How does a small protein grip a surface that is both oily and charged? This site on a thioesterase domain-containing protein from Pseudomonadota poses that problem. Its helices and loops mix leucine, isoleucine, methionine and phenylalanine, which favor burial, with glutamate, lysine and arginine, which are costly to take out of water.

The target sequence: MNSTHPDFASVDIGALSDAEALKILNARTTEPVKILNGEVIELDSKRGFCRFRFEIVPAFCHSQGRVCQGGFLTGMVDTAMAHAAMAKGSFANAVPTLELKISFLEAAGPGFVTAEGRVVRWGGSVGFLDGDIRDEKGRLVVHATSTIKIVRPRK

The starting minibinder, 65 residues long: MTLEELLRLAREIARGGREVALERQEPTRYLLHFRKDGYIMAYVIKVKPDGAEVKEAMRIPENLQ

Modelled complex:
Amino acid sequence: MNSTHPDFASVDIGALSDAEALKILNARTTEPVKILNGEVIELDSKRGFCRFRFEIVPAFCHSQGRVCQGGFLTGMVDTAMAHAAMAKGSFANAVPTLELKISFLEAAGPGFVTAEGRVVRWGGSVGFLDGDIRDEKGRLVVHATSTIKIVRPRK
Amino acid sequence: MTLEELLRLAREIARGGREVALERQEPTRYLLHFRKDGYIMAYVIKVKPDGAEVKEAMRIPENLQ
Repeated sequence: MNSTHPDFASVDIGALSDAEALKILNARTTEPVKILNGEVIELDSKRGFCRFRFEIVPAFCHSQGRVCQGGFLTGMVDTAMAHAAMAKGSFANAVPTLELKISFLEAAGPGFVTAEGRVVRWGGSVGFLDGDIRDEKGRLVVHATSTIKIVRPRK
Repeated sequence: MTLEELLRLAREIARGGREVALERQEPTRYLLHFRKDGYIMAYVIKVKPDGAEVKEAMRIPENLQ
């Protein structure tokens, strides 16, 4: 609907602050993030960094509810890395994942984990990311790398 | 710009959107955000004595993270 917008529609008046973006992302949680019980707790658009908190619940776990299945941890760290990439692109780019490699280093059970995502390289059409998940004791549960496509909207 | 004019502008920008929110960040800076056409969209509106400056500040797919 921007075609009917007032004369000032194309004037650059500033981007979102990291605090503003964080607020919107948490107010408008996507269904996958909601299912994973995730919340953005830190965003740094200049670095391309995002920190999430996720709550692991027994429903995510095998071994009598004590050990989180790797697929849920994979979704958590992929989410954190993707948000870091979206932040680096000023929330104007889709960042579909092309490749994801996950190493599972420690078991995690019900409770909170912190997932971090970081842009390693922001190219013209491809981005390289890494990330990790740590438990409440700071133990490294997951280490991950990712390659994403940077999709820029045509104007 | 009056409050009435601001609300009219926000309604025009967010036409067809769902879960529309307009939030004042500073005396002259407003954040308008909503869901539309599979996107989370956000606009910054800066109010001036003779009008407003508007910039699209977020457009990310709802279904891609």

All structures and binding changes here were computed, and none was checked by experiment.

The starting binder presented a sheet to the target. Its E19, E23 and R29 formed salt bridges with target R28, K23 and E20, respectively, while its M58 and I60 lay against nonpolar residues around target F91. Each mutant was built on the best design so far and compared with it.

When Q25M and L64F were applied, binding was predicted to strengthen. Binder L64 had lacked a steady partner, whereas F64 nestled against target A82, H83, M86 and V95, and its backbone hydrogen-bonded to target T30. Binder M25 leaned on target E20, which the glutamine had only grazed. The newly covered patch seemed the likelier source of the gain, though neither substitution was tested alone. Both were kept.

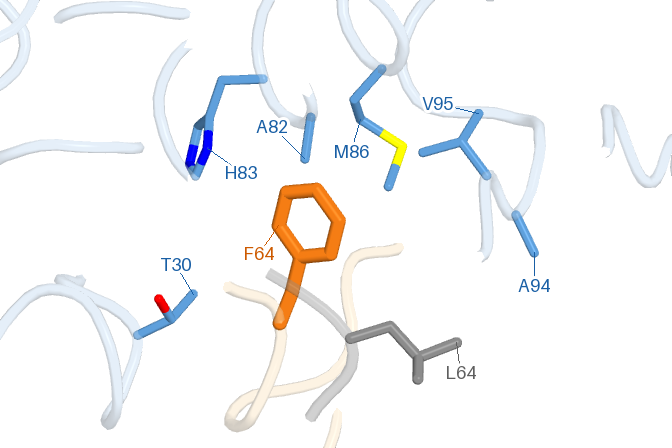
L64F, with the old side chain in gray, the new one in orange, and target residues including A82, H83, M86 and V95 in blue. Dashes in these pictures mark polar contacts in a single prediction; the text follows the consensus of the predictions, so the two can differ.

L9R, H33Y, I40H and K55R together gave a much worse predicted binder. Beforehand, binder H33 and I40 had both rested on target R28, binder L9 had met target N2, and binder K55 had skimmed the loop around target D12. The mutant could not be placed reliably, so no new contacts could explain the loss.

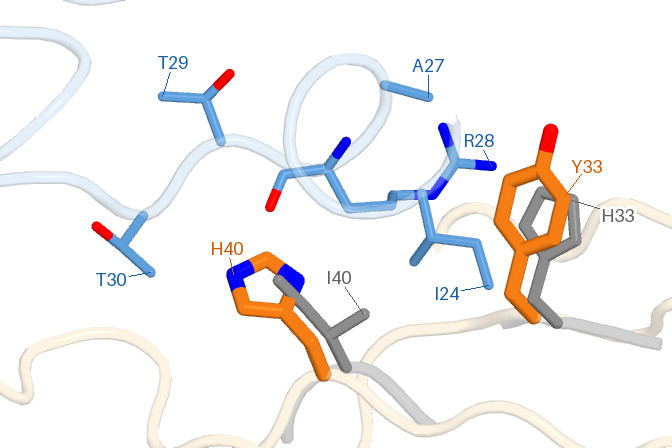
H33Y and I40H beside target I24, A27 and R28.

With K46R and N63Y, the binder was expected to bind less tightly. Binder position 46 had no lasting contact either way. The new Y63 reached target E31, but the binder shifted and its F64 lost target H83 and M86, apparently a poor exchange.

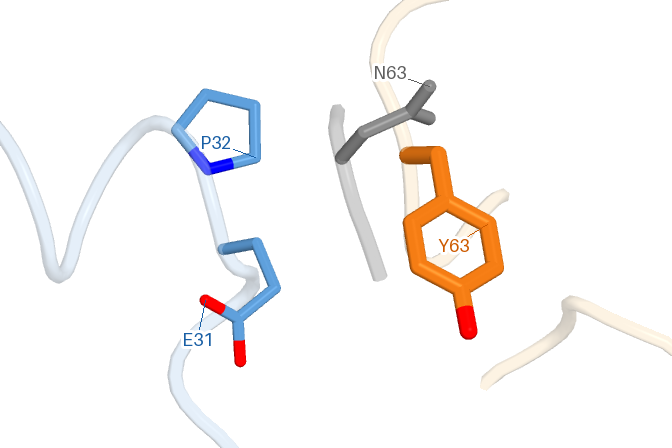
N63Y beside target E31 and P32.

After A52Y and Q65Y, modelled affinity was about level with the best design so far. Binder Y52 found no steady partner. Binder Y65 lay against target H83 and M86, giving up the glutamine's contact with target P32 and a backbone hydrogen bond to target T79. These changes may have cancelled out, and neither substitution was kept.

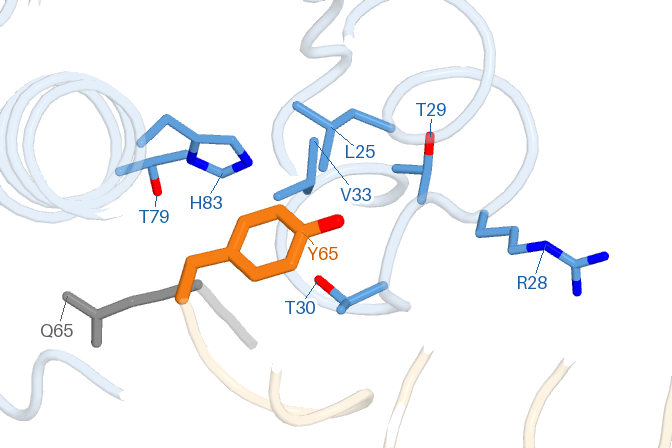
Q65Y with target residues including T30, T79 and H83.

I40D was predicted to be strongly unfavorable for binding. An acid near target R28 might look attractive, but the aspartate hardly reached the arginine on which the isoleucine had rested. Contacts gained by binder R35 and P61 did not compensate. Arginine has a hydrocarbon stem and a flat face as well as a charge, and this position probably served by giving it nonpolar cover.

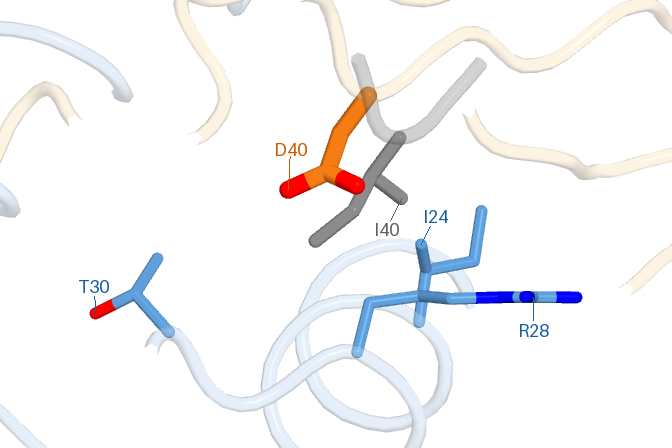
I40D near target I24, R28 and T30.

In the mutant carrying E23V, V44L, V54S and M58Y, predicted binding was greatly diminished. Binder E23 had paired with target K23, and binder M58 had fitted among target L16, A21, I24, L25 and F91, while both valines had made only glancing contact. No dependable arrangement emerged for the mutant. A lost salt bridge or a rigid ring in the methionine's place could have contributed.

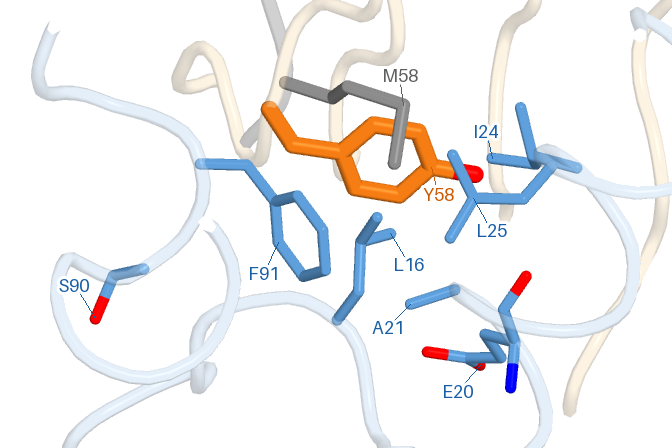
M58Y, laid onto the earlier design's pose, among target L16, A21, I24, L25 and F91.

When I60A and E62D were introduced, the modelled interaction weakened sharply. Binder I60 had pressed against target F91, which alanine only brushed. The backbone hydrogen bond between binder E62 and target E31 also vanished, and the binder moved. Losing nonpolar bulk was a plausible cause, but the two effects could not be separated.

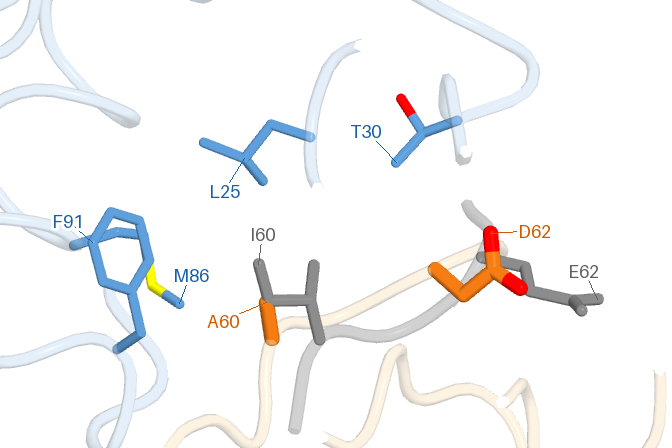
I60A and E62D near target L25, T30, M86 and F91.

V54D alone made a far worse binder in the prediction. The valine, on the binder's fourth strand, had only grazed target S3, and the mutant had no reliable placement, so contacts did not explain the result. Valine suits strands and aspartate generally does not, so the binder's own fold may have suffered.

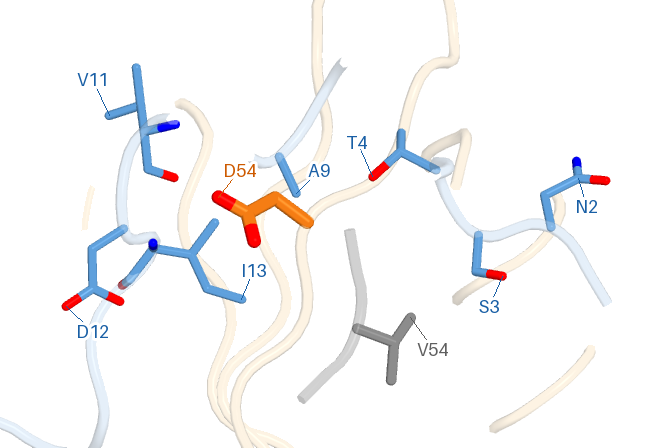
V54D, overlaid on the earlier design's pose, near target S3, V11, D12 and I13.

With E56L, the binder was expected to hold on more tightly. The glutamate had made no consistent contact, but leucine settled against target V11 and formed a backbone-to-backbone hydrogen bond with target D12. Binder K55 and P61 also picked up target A15 and A94, respectively. A nonpolar side chain probably helped the strand lie alongside this target loop. E56L joined the best design so far.

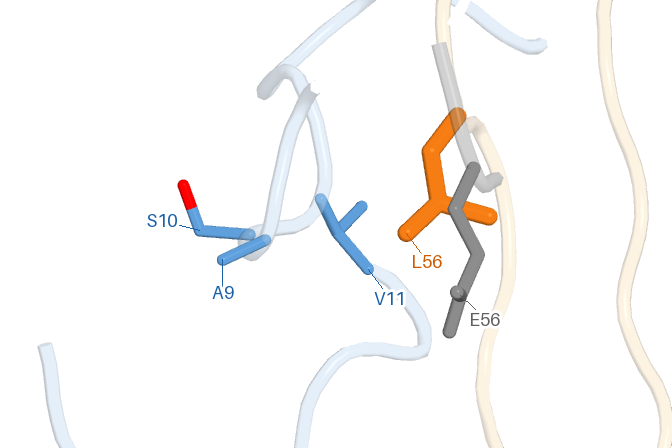
E56L beside target A9, S10 and V11.

After R18N, E19N, M25F and E53D, the binder lost predicted affinity. Its N19 still hydrogen-bonded to target R28 but could not keep the glutamate's salt bridge. Binder F25 rested on target E20, while binder N18 and D53 had no steady partners. The missing charge pair was one possible cause among the four changes.

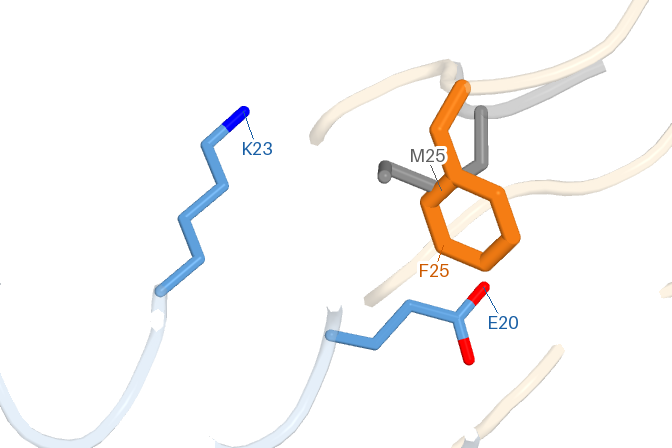
M25F beside target E20 and K23.

The combination of V20A, R29Y, M58Y and Q65M was computed to be highly unfavorable. Binder V20 and Q65 had been peripheral, but binder R29 had bridged to target E20, and binder M58 had occupied the hollow around target L16 and F91. That made the latter two positions the likelier culprits, although the mutant gave no trustworthy complex to inspect.

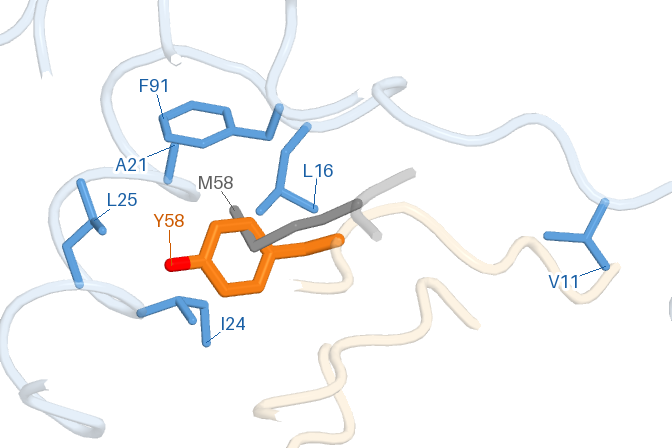
M58Y among target L16, A21, I24 and F91.

In the E19D and M58L mutant, modelled binding was diminished. The shorter D19 kept its backbone hydrogen bond to target R28 but lost the salt bridge. Binder L58 held target L16 and F91 but let go of A21 and I24. Both substitutions preserved chemical character, which suggested that reach and shape mattered at one or both positions.

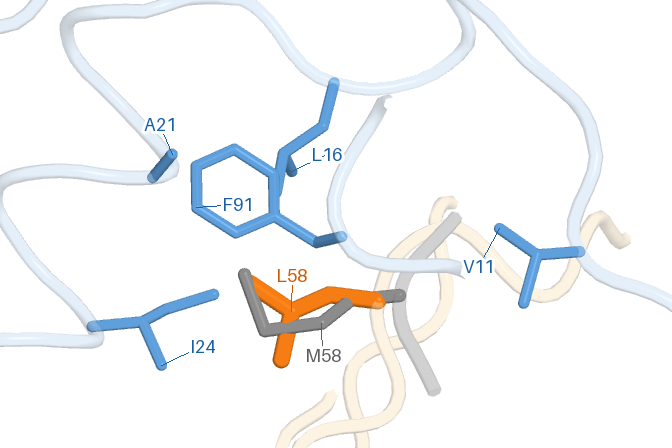
M58L among target L16, A21, I24 and F91.

When R29Y was applied alone, binding was predicted to weaken greatly. Arginine had formed a salt bridge with target E20 and a hydrogen bond to the backbone of target A15. Tyrosine still touched and hydrogen-bonded to E20, but offered neither the positive charge nor the link to A15. A neutral hydrogen bond seemed an inadequate replacement.

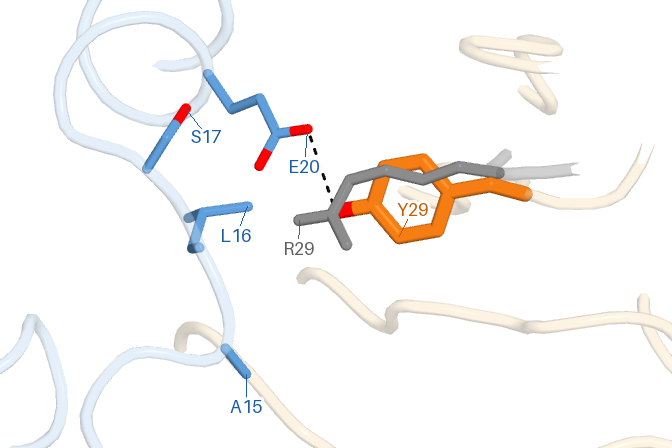
R29Y near target A15, L16, S17 and E20.

A57V with P61V yielded a much poorer predicted binder. Binder V57 added target G14 to the alanine's contacts, but V61 lost the proline's hold on target A94. Binder L31 and K55 also came away from target E20 and A15. Crowding at 57 or loss of proline's backbone constraint at 61 could have been responsible.

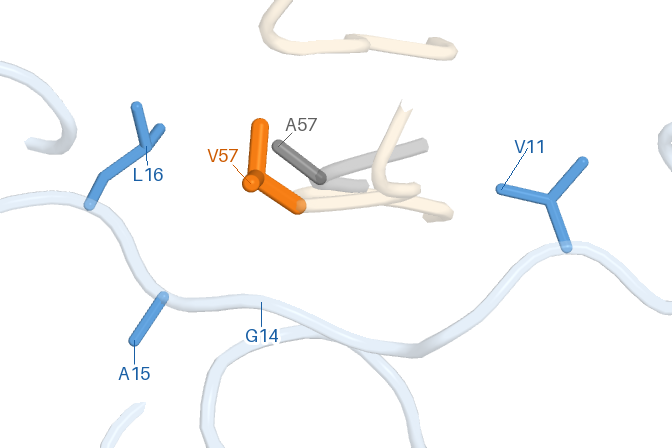
A57V beside target G14, A15 and L16.

With M25K and I60M, the binder was expected to bind far less tightly. Its M60 added target L25 and H83 to the isoleucine's partners, M86 and F91. However, binder K25 put a positive charge near target K23, the binder shifted, and its E23 lost the salt bridge to that lysine. Repulsion may have outweighed the broader packing.

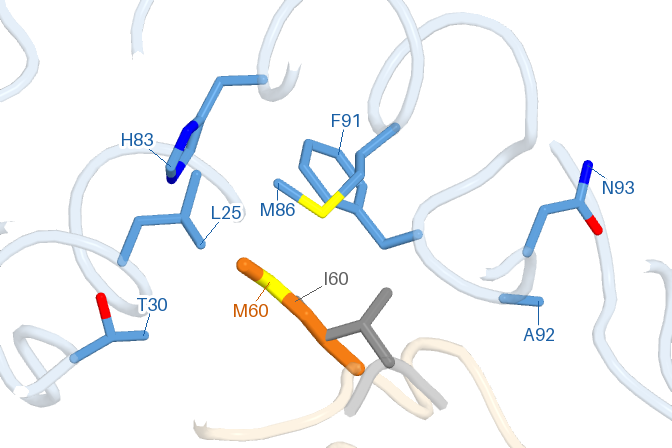
I60M among target L25, H83, M86 and F91.

After V20H and L31W, computed affinity fell steeply. Binder position 20 remained at the fringe of target R28. Tryptophan touched target L16 and K23 as well as the leucine's partners, E20 and I24, but binder E23 lost its salt bridge and binder H33 lost target I24. Despite some gains elsewhere, the large ring appeared to displace its neighbors.

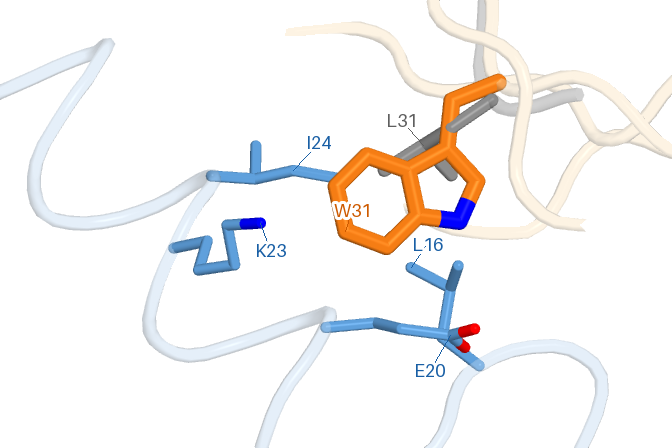
L31W against target L16, E20, K23 and I24.

Together, H33Y, R35Y, I60M and F64L were predicted to be favorable for binding. Binder Y33 gave up the histidine's hydrogen bonds to target R28 but lay across target I24, A27 and R28. Binder Y35 removed a positive charge beside that arginine, rested against it and hydrogen-bonded to the backbone of target T29. Binder E19 traded its salt bridge with R28 for packing.

Meanwhile, binder M60 spread across target L25, H83, M86 and F91, and binder L64 kept the phenylalanine's partners while adding target A82. All four substitutions were carried forward. H33Y and I60M had each appeared in a much weaker mutant, a reminder that a group's outcome need not apply to each member.

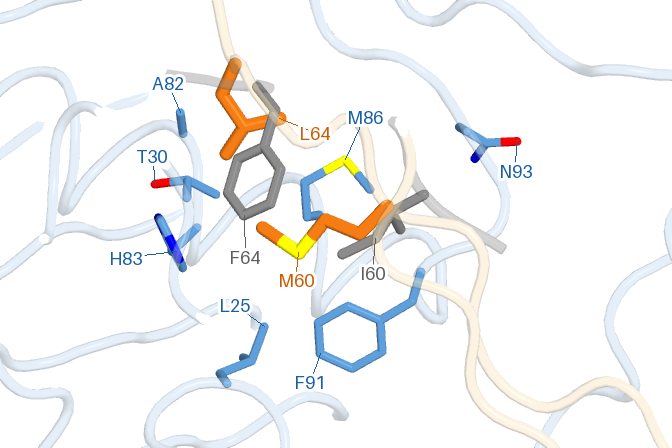
I60M and F64L among target L25, T30, A82, H83, M86 and F91.

In the mutant with the reversions Y33H and Y35R, predicted binding was reduced. Histidine regained its hydrogen bonds and binder E19 its salt bridge, but binder R35 again sat near the like charge of target R28, and the tyrosines' contacts with target A27 and T29 disappeared. This supported a contribution from the two tyrosines as a pair, without distinguishing between them.

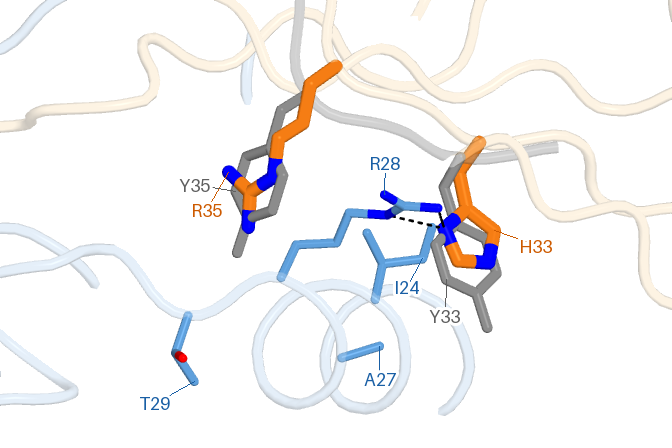
Y33H and Y35R beside target I24, A27, R28 and T29.

When L31P was applied, the computed interaction became much weaker. Leucine had rested on target E20, whereas proline made no lasting contact, and binder V44 lost target A15. Proline lacks a backbone amide hydrogen, so it probably disturbed the binder's second strand as well.

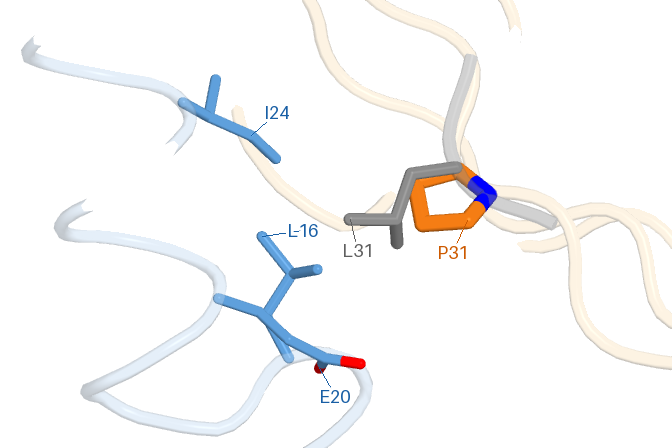
L31P near target L16, E20 and I24.

The best design overall carried Q25M, H33Y, R35Y, E56L and I60M, with position 64 back at its original leucine. It was predicted to bind far better than the start, with a confidently modelled interface.

Its sequence: MTLEELLRLAREIARGGREVALERMEPTRYLLYFYKDGYIMAYVIKVKPDGAEVKLAMRMPENLQ

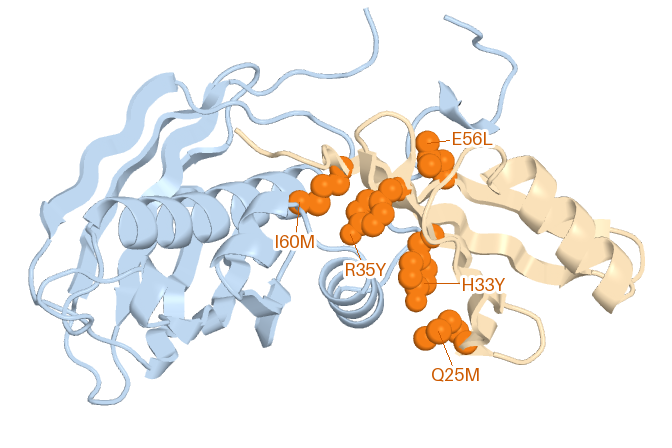
The final complex, with the target in pale blue, the binder in pale orange and side chains that differ from the start as orange spheres.

For this target, the predictions favored flexible nonpolar side chains over the patch formed by target L16, A21, I24, L25, M86 and F91. Methionines at binder 58 and 60 covered it, with leucine or phenylalanine at 64 extending toward target H83, though these positions were never changed alone. Leucine at binder 56, against target V11, helped on its own. Around target R28, the preferred arrangement was tyrosines at binder 33 and 35 and isoleucine at 40, with glutamate retained at 19. Charge pairing belonged alongside, with binder R29 facing target E20 and binder E23 facing target K23.

The predictions disfavored aspartate at binder 40 or 54, tyrosine at 29 and proline at 31. Less directly, the combined mutants argued against positive charges beside target K23 or R28, bulky rings at binder 31 or 58, and a small side chain at binder 60. Extra contact at one position often went with weaker predicted binding when established contacts were lost elsewhere.